# Designing a minibinder against a DUF5082 protein

A phenylalanine, flanked by leucines and a second phenylalanine, marks this site on a DUF5082 domain-containing protein from Bacilli. Around it lie a largely nonpolar helical surface and several lysines and glutamates.

Target sequence: MTNEDVIKVIELQREHTRLLGQIEAYNKTLSKVEEARKLFNGLFDETEDKGVYAGITVVENKVINECQQAIKEINKISKEIDTLSGIESNETVTNLEEWKMLNR

Starting minibinder, 87 residues: MPSPPPDSPANRARRAALLERKERKAREIRRAAKHQPRSKRRLLVVVLELDSDFIELAISQKADLDEYEAALDAIEAELDALIELAA

Modelled complex:
Amino acid sequence: MTNEDVIKVIELQREHTRLLGQIEAYNKTLSKVEEARKLFNGLFDETEDKGVYAGITVVENKVINECQQAIKEINKISKEIDTLSGIESNETVTNLEEWKMLNR
Amino acid sequence: MPSPPPDSPANRARRAALLERKERKAREIRRAAKHQPRSKRRLLVVVLELDSDFIELAISQKADLDEYEAALDAIEAELDALIELAA
Repeated sequence: MTNEDVIKVIELQREHTRLLGQIEAYNKTLSKVEEARKLFNGLFDETEDKGVYAGITVVENKVINECQQAIKEINKISKEIDTLSGIESNETVTNLEEWKMLNR
Repeated sequence: MPSPPPDSPANRARRAALLERKERKAREIRRAAKHQPRSKRRLLVVVLELDSDFIELAISQKADLDEYEAALDAIEAELDALIELAA
């Protein structure tokens, strides 16, 4: 791997870790939404009292969308890291064995 | 009008205002909750915690705040409605 490729992998790993932290926070928020919904269900009927559920539903939908986007970005970053790491696996030695495999 | 970029000074000011909004809403709901039956008090507390946690998420994001603030407006309107139902 070149020095530029190593730096890029490090930056991608940092972003990957950041996104995992975001997903953990999203999941904790969704758990609170579910707790709130259970308490609402003990006091209200969602079909008759729809407005009472509206706020937690808006928050839930926003967090689900953010989580889905973060998962997609994580998958993209993981593939990018794999590509850079596989391409540069023999950077510190001669690439003779790799060239032999490509030129069969 | 287009939304400002996520890292703009305007969005940083909006994030600072979210902290003040969080503290103000918390004081309001805690005061109102003291006059409620236990089951409604628990609901108000959980929804307030959700509002507070969601504000912290919004502050931590580099995303544009328009959708976050709309969701906050909705859940805080829900808190206000819950107080009214108990009055």

That central residue is target F40. The binder's second helix runs along target L39, K32 and Y26, while its third runs from target K62 past G55 to F44. All structures and changes in binding described here are a computer model's predictions, not measurements. Every edit is to the binder, and each variant is built on and compared with the best design so far.

## Contacts along the two helices

Y68Q/L82Y is strongly disfavored by the calculation. Binder Y68 lies against target K62 and E66, and binder L82 against target F40 and F44. Glutamine removes a broad ring, while tyrosine brings bulk and a hydroxyl to a nonpolar patch. The variant has no reliable docked structure, so its new contacts are unknown, and either edit could be responsible.

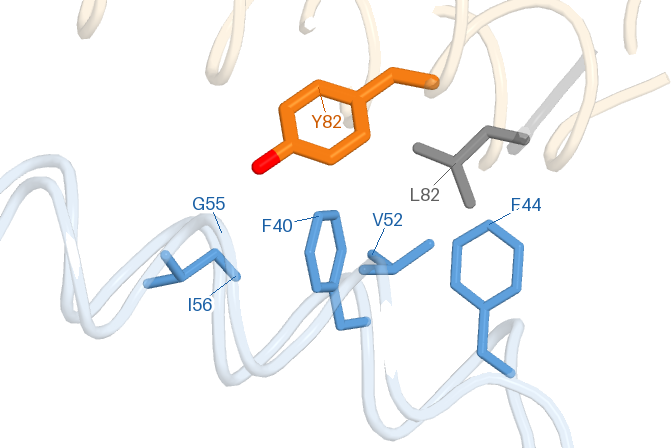
L82Y near target F40, F44 and V52, with the old side chain gray, the new one orange and target residues blue. Each close-up shows one of several predicted models, with close polar atoms joined by dashes; the text follows the consensus of the predictions, so the two can differ.

I75T is predicted to be very harmful, and the model cannot place the binder with confidence. Binder I75 rests on target G55 and V59. Threonine keeps the branched shape but is smaller and polar, so it probably covers this surface poorly and buries a hydroxyl.

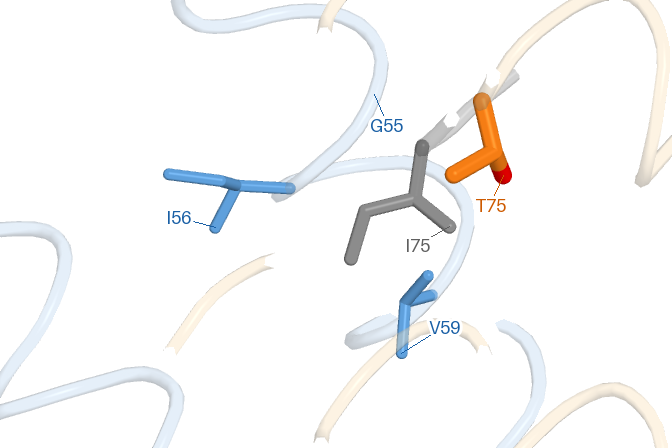
I75T beside target G55, I56 and V59.

The calculation strongly disfavors E49H. Binder E49 lies against target K32, where its negative charge suits the lysine. Histidine is mostly neutral and less flexible, which may spoil that pairing, though no dependable pose emerges to show it.

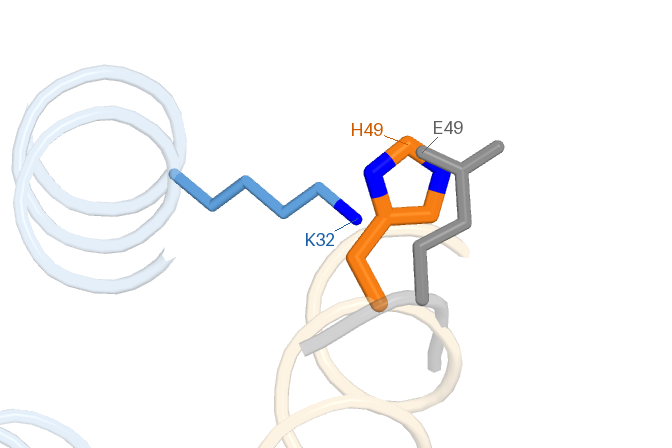
E49H next to target K32.

L43Y is also predicted to do great harm, leaving the binding geometry uncertain. Binder L43 nestles among target L39, F40 and L43. Leucine's shape plausibly matches this cluster in a way that a long, rigid, polar-tipped ring does not.

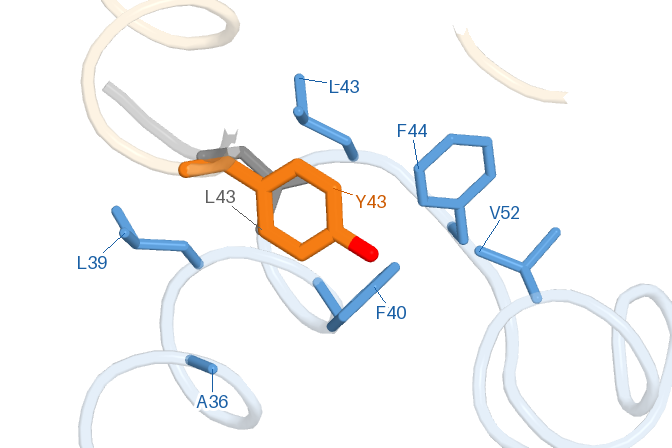
L43Y, laid onto the earlier design's pose, among target L39, F40 and L43.

A81F is favored by the calculation. Binder A81 makes no steady contact with the target, whereas phenylalanine just reaches target V52. Elsewhere, binder E78 loses its packing against target G55. The ring may extend the nonpolar interface, but so light a touch explains the gain only partly. The edit is carried forward in the best design so far.

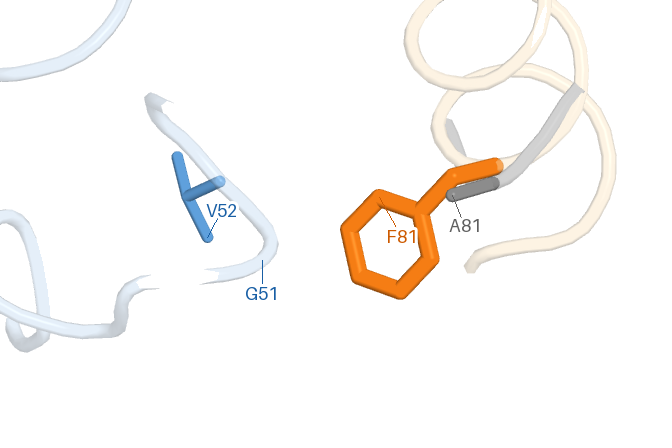
A81F near target G51 and V52.

## The nonpolar cluster and its polar neighbors

L43V/E67K is heavily disfavored by the calculation and yields no trustworthy pose. Binder L43, now also touching target A36, gives way to a shorter side chain that may leave a gap. Binder E67 forms a salt bridge with target K62, and lysine would turn that attraction into repulsion. The two effects cannot be separated.

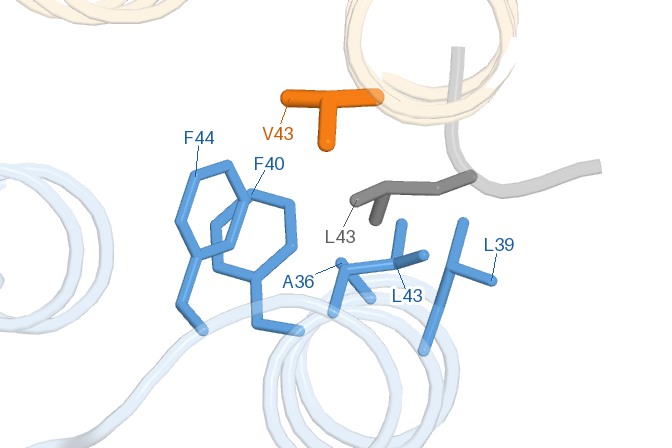
L43V facing target A36, L39, F40 and L43.

A32L/E78I is predicted to be very harmful. Binder A32, in the first helix, has no steady target contact. Binder E78 touches target Y53 and I56 and hydrogen-bonds to the backbone of G55. Isoleucine cannot make that bond, and leucine might disturb the binder's own fold, but the docking is too uncertain to assign a cause.

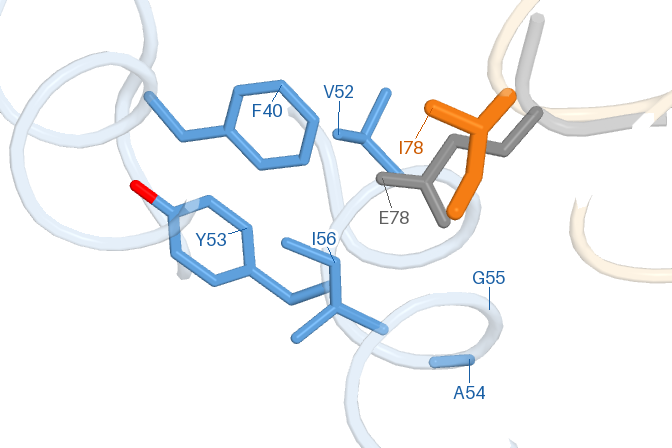
E78I near target F40, Y53, G55 and I56.

The calculation weighs heavily against D53Y/A71Q, finding no convincing placement. Binder D53 packs against target K32 and forms a salt bridge with it, which tyrosine cannot do. Binder A71 only grazes target V58 and V59, where the longer, polar glutamine may lack room.

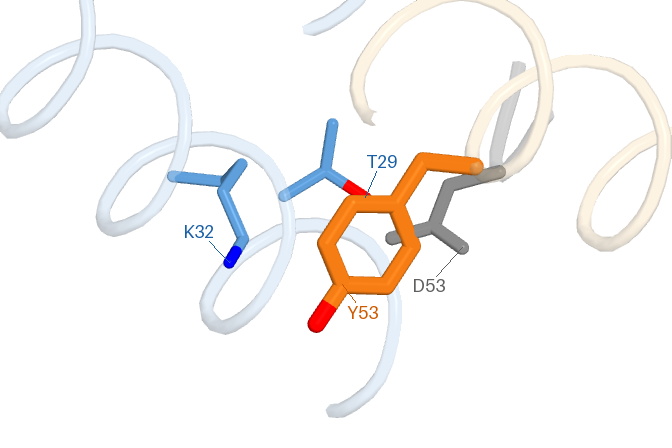
D53Y beside target T29 and K32.

L43I/E49Q is strongly disfavored too, with its pose unresolved. Both edits look conservative. Yet isoleucine branches closer to the backbone than leucine, changing the shape offered to target A36, L39, F40 and L43, and glutamine removes the charge beside target K32. Either change may matter.

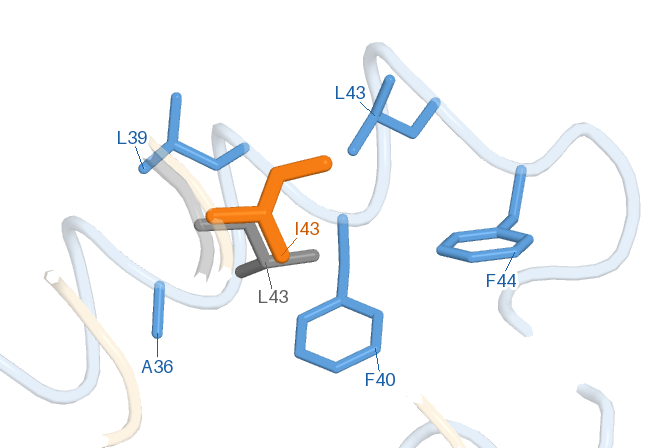
L43I, laid onto the earlier design's pose, against target A36, L39, F40 and L43.

## The rim of the interface

A77I is predicted to be highly harmful, and no confident complex results. Binder A77 has no steady target contact, so the contacts do not explain this. Isoleucine suits a helix less well than alanine does, and an effect on the binder's own structure is possible.

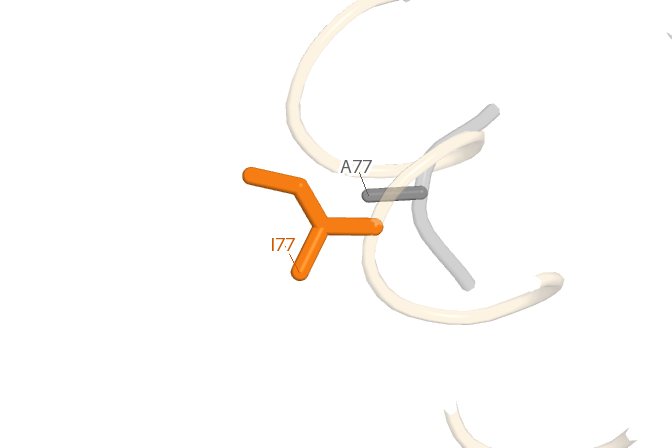
A77I, with no target residue close enough to be drawn.

K40G/Y68T is strongly disfavored by the calculation, which cannot settle on a pose. Binder K40 merely brushes target L43, but glycine could loosen the helix there. Binder Y68 lies along target K62 and E66 and hydrogen-bonds to E66, a reach that threonine probably cannot match.

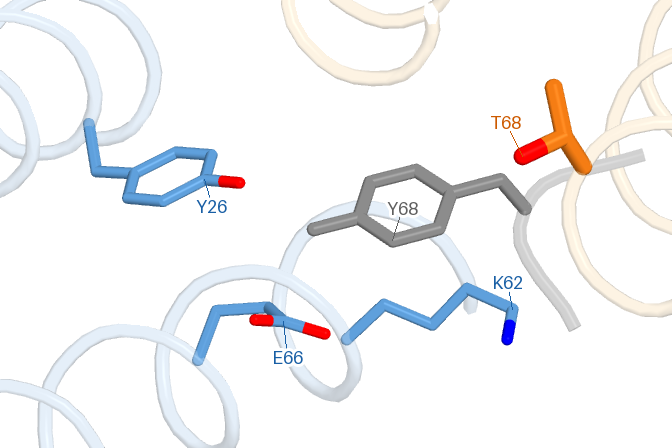
Y68T near target Y26, K62 and E66.

For E78F/F81Y, the prediction is again great harm and a doubtful placement. Phenylalanine removes binder E78's hydrogen bond to the target G55 backbone and may crowd the space beside target Y53 and I56. Tyrosine adds a hydroxyl to binder F81, which skims the nonpolar target V52. Neither edit is tested alone.

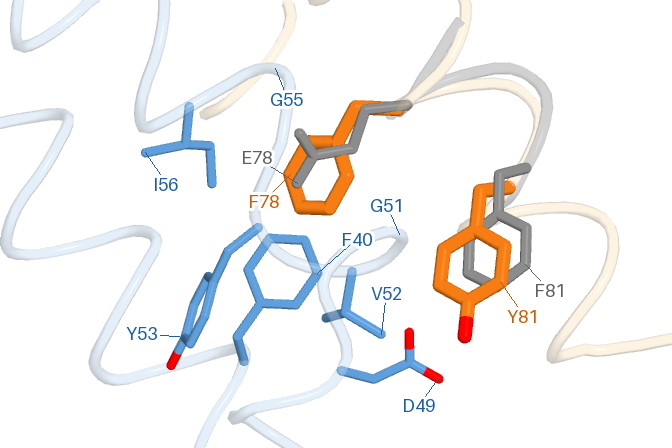
E78F/F81Y, laid onto the earlier design's pose, near target F40, V52, G55 and I56.

R42V/E49W is sharply disfavored, without a credible docked structure. Binder R42 forms a salt bridge with target E35 and lies across target L39, and valine has neither its charge nor its length. Tryptophan removes the acid facing target K32. Like the other replacements of binder E49, it may sacrifice a useful charge match.

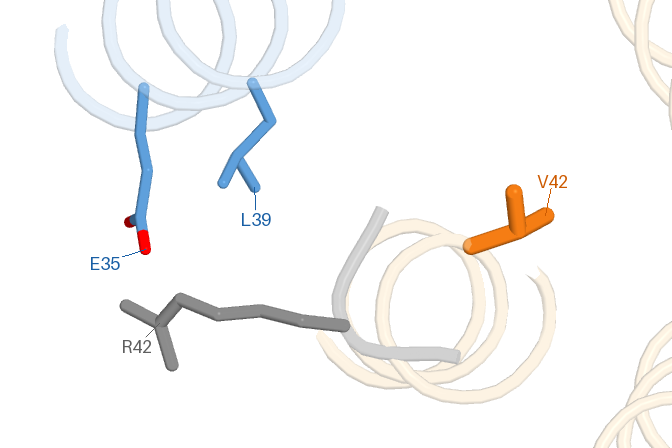
R42V, laid onto the earlier design's pose, beside target E35 and L39.

## Packing against the target's helices

A74F/L82Y is predicted to be very harmful, and the binder's position becomes uncertain. Binder A74 sits against target V58, where a ring could force the helices apart. Tyrosine again replaces binder L82 at target F40 and F44. Its presence in two disfavored variants casts suspicion on it, although it has a companion edit each time.

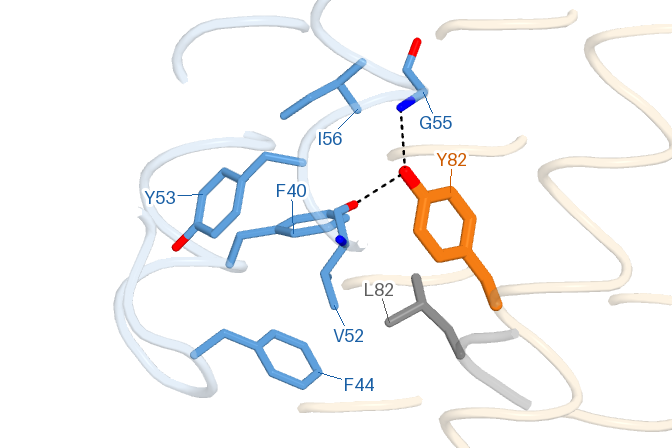
L82Y among target F40, F44, V52 and I56.

L48G/L57F is predicted to be helpful. Binder position 48 has no steady target contact before or after. Binder L57 touches target Y26, while F57 spreads across A25, Y26 and T29. Binder D53 gains a hydrogen bond to target T29, and binder V47 and I75 reach target F40 and I56, respectively. Some packing is lost, including binder L43 against target A36 and binder D53 against target K32. The ring's wider coverage is a plausible cause, though glycine may contribute. Both edits join the best design so far.

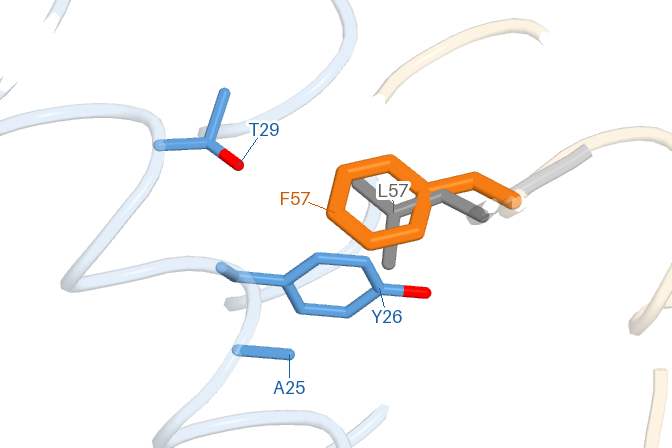
L57F against target A25, Y26 and T29.

V46I/E78I is strongly favored by the calculation. Binder I46 keeps valine's contacts with target K32, E35 and A36 but leaves L39. Binder E78 touches target F40 and hydrogen-bonds to the backbone of G55 and I56, whereas I78 packs against all of them. Binder L43 regains target A36 and binder F54 reaches target T29, while binder E67 exchanges its salt bridge with target K62 for a backbone hydrogen bond. The contacts of binder V47 with target F40 and binder I75 with target G55 disappear.

Replacing a partly buried charge with hydrocarbon may outweigh the lost hydrogen bonds. However, E78I was strongly disfavored alongside A32L on an earlier design, so context appears to matter, and neither edit earns sole credit. Both are kept.

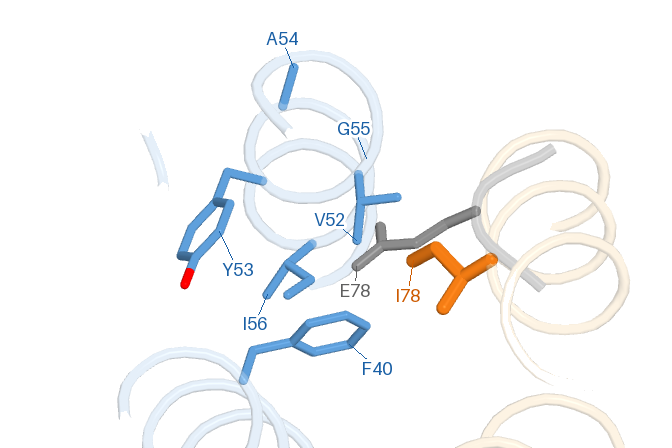
E78I against target F40, G55 and I56.

L50F/I75F is predicted to do severe harm, with no reliable pose. Binder L50 fits against target K32 and V33, and binder I75 against target V59. Phenylalanine preserves their nonpolar character, so excess bulk or the wrong shape at one or both positions is the likelier explanation.

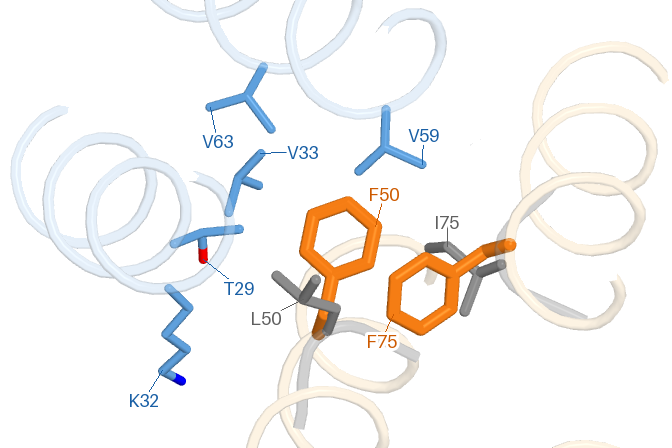
L50F/I75F, laid onto the earlier design's pose, near target K32, V33, V59 and V63.

## The whole interface

The best design overall carries V46I/L48G/L57F/E78I/A81F. The calculation strongly favors it over the start and models its interface with confidence.

Final sequence: MPSPPPDSPANRARRAALLERKERKAREIRRAAKHQPRSKRRLLVIVGELDSDFIEFAISQKADLDEYEAALDAIEAILDFLIELAA

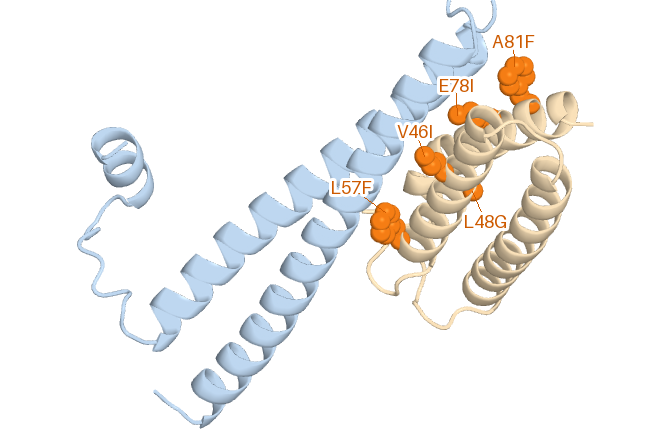
The final complex, with the target pale blue, the binder pale orange and side chains that differ from the start as orange spheres.

The predictions favor a closely fitted nonpolar core. Target A36, L39 and F40 take leucine at binder position 43, and target V59 takes isoleucine at 75. Binder I46, L50, F54, I78 and L82 continue this surface. Aromatic rings are accommodated toward the ends, with binder F57 over target A25, Y26 and T29, and binder F81 against target F44 and V52.

Around that core, the favored design pairs binder E49 and D53 with target K32, and binder R42 with target E35. Binder Y68 lies along target K62 and hydrogen-bonds to E66.

The predictions argue against reshaping binder L43, making I75 polar, removing the charge at E49 or putting isoleucine at 77. With less certainty, because the edits came in pairs, they also discourage shortening binder Y68, losing the charges at 42, 53 or 67, and crowding positions 50, 74, 75, 78 or 82 with aromatic rings.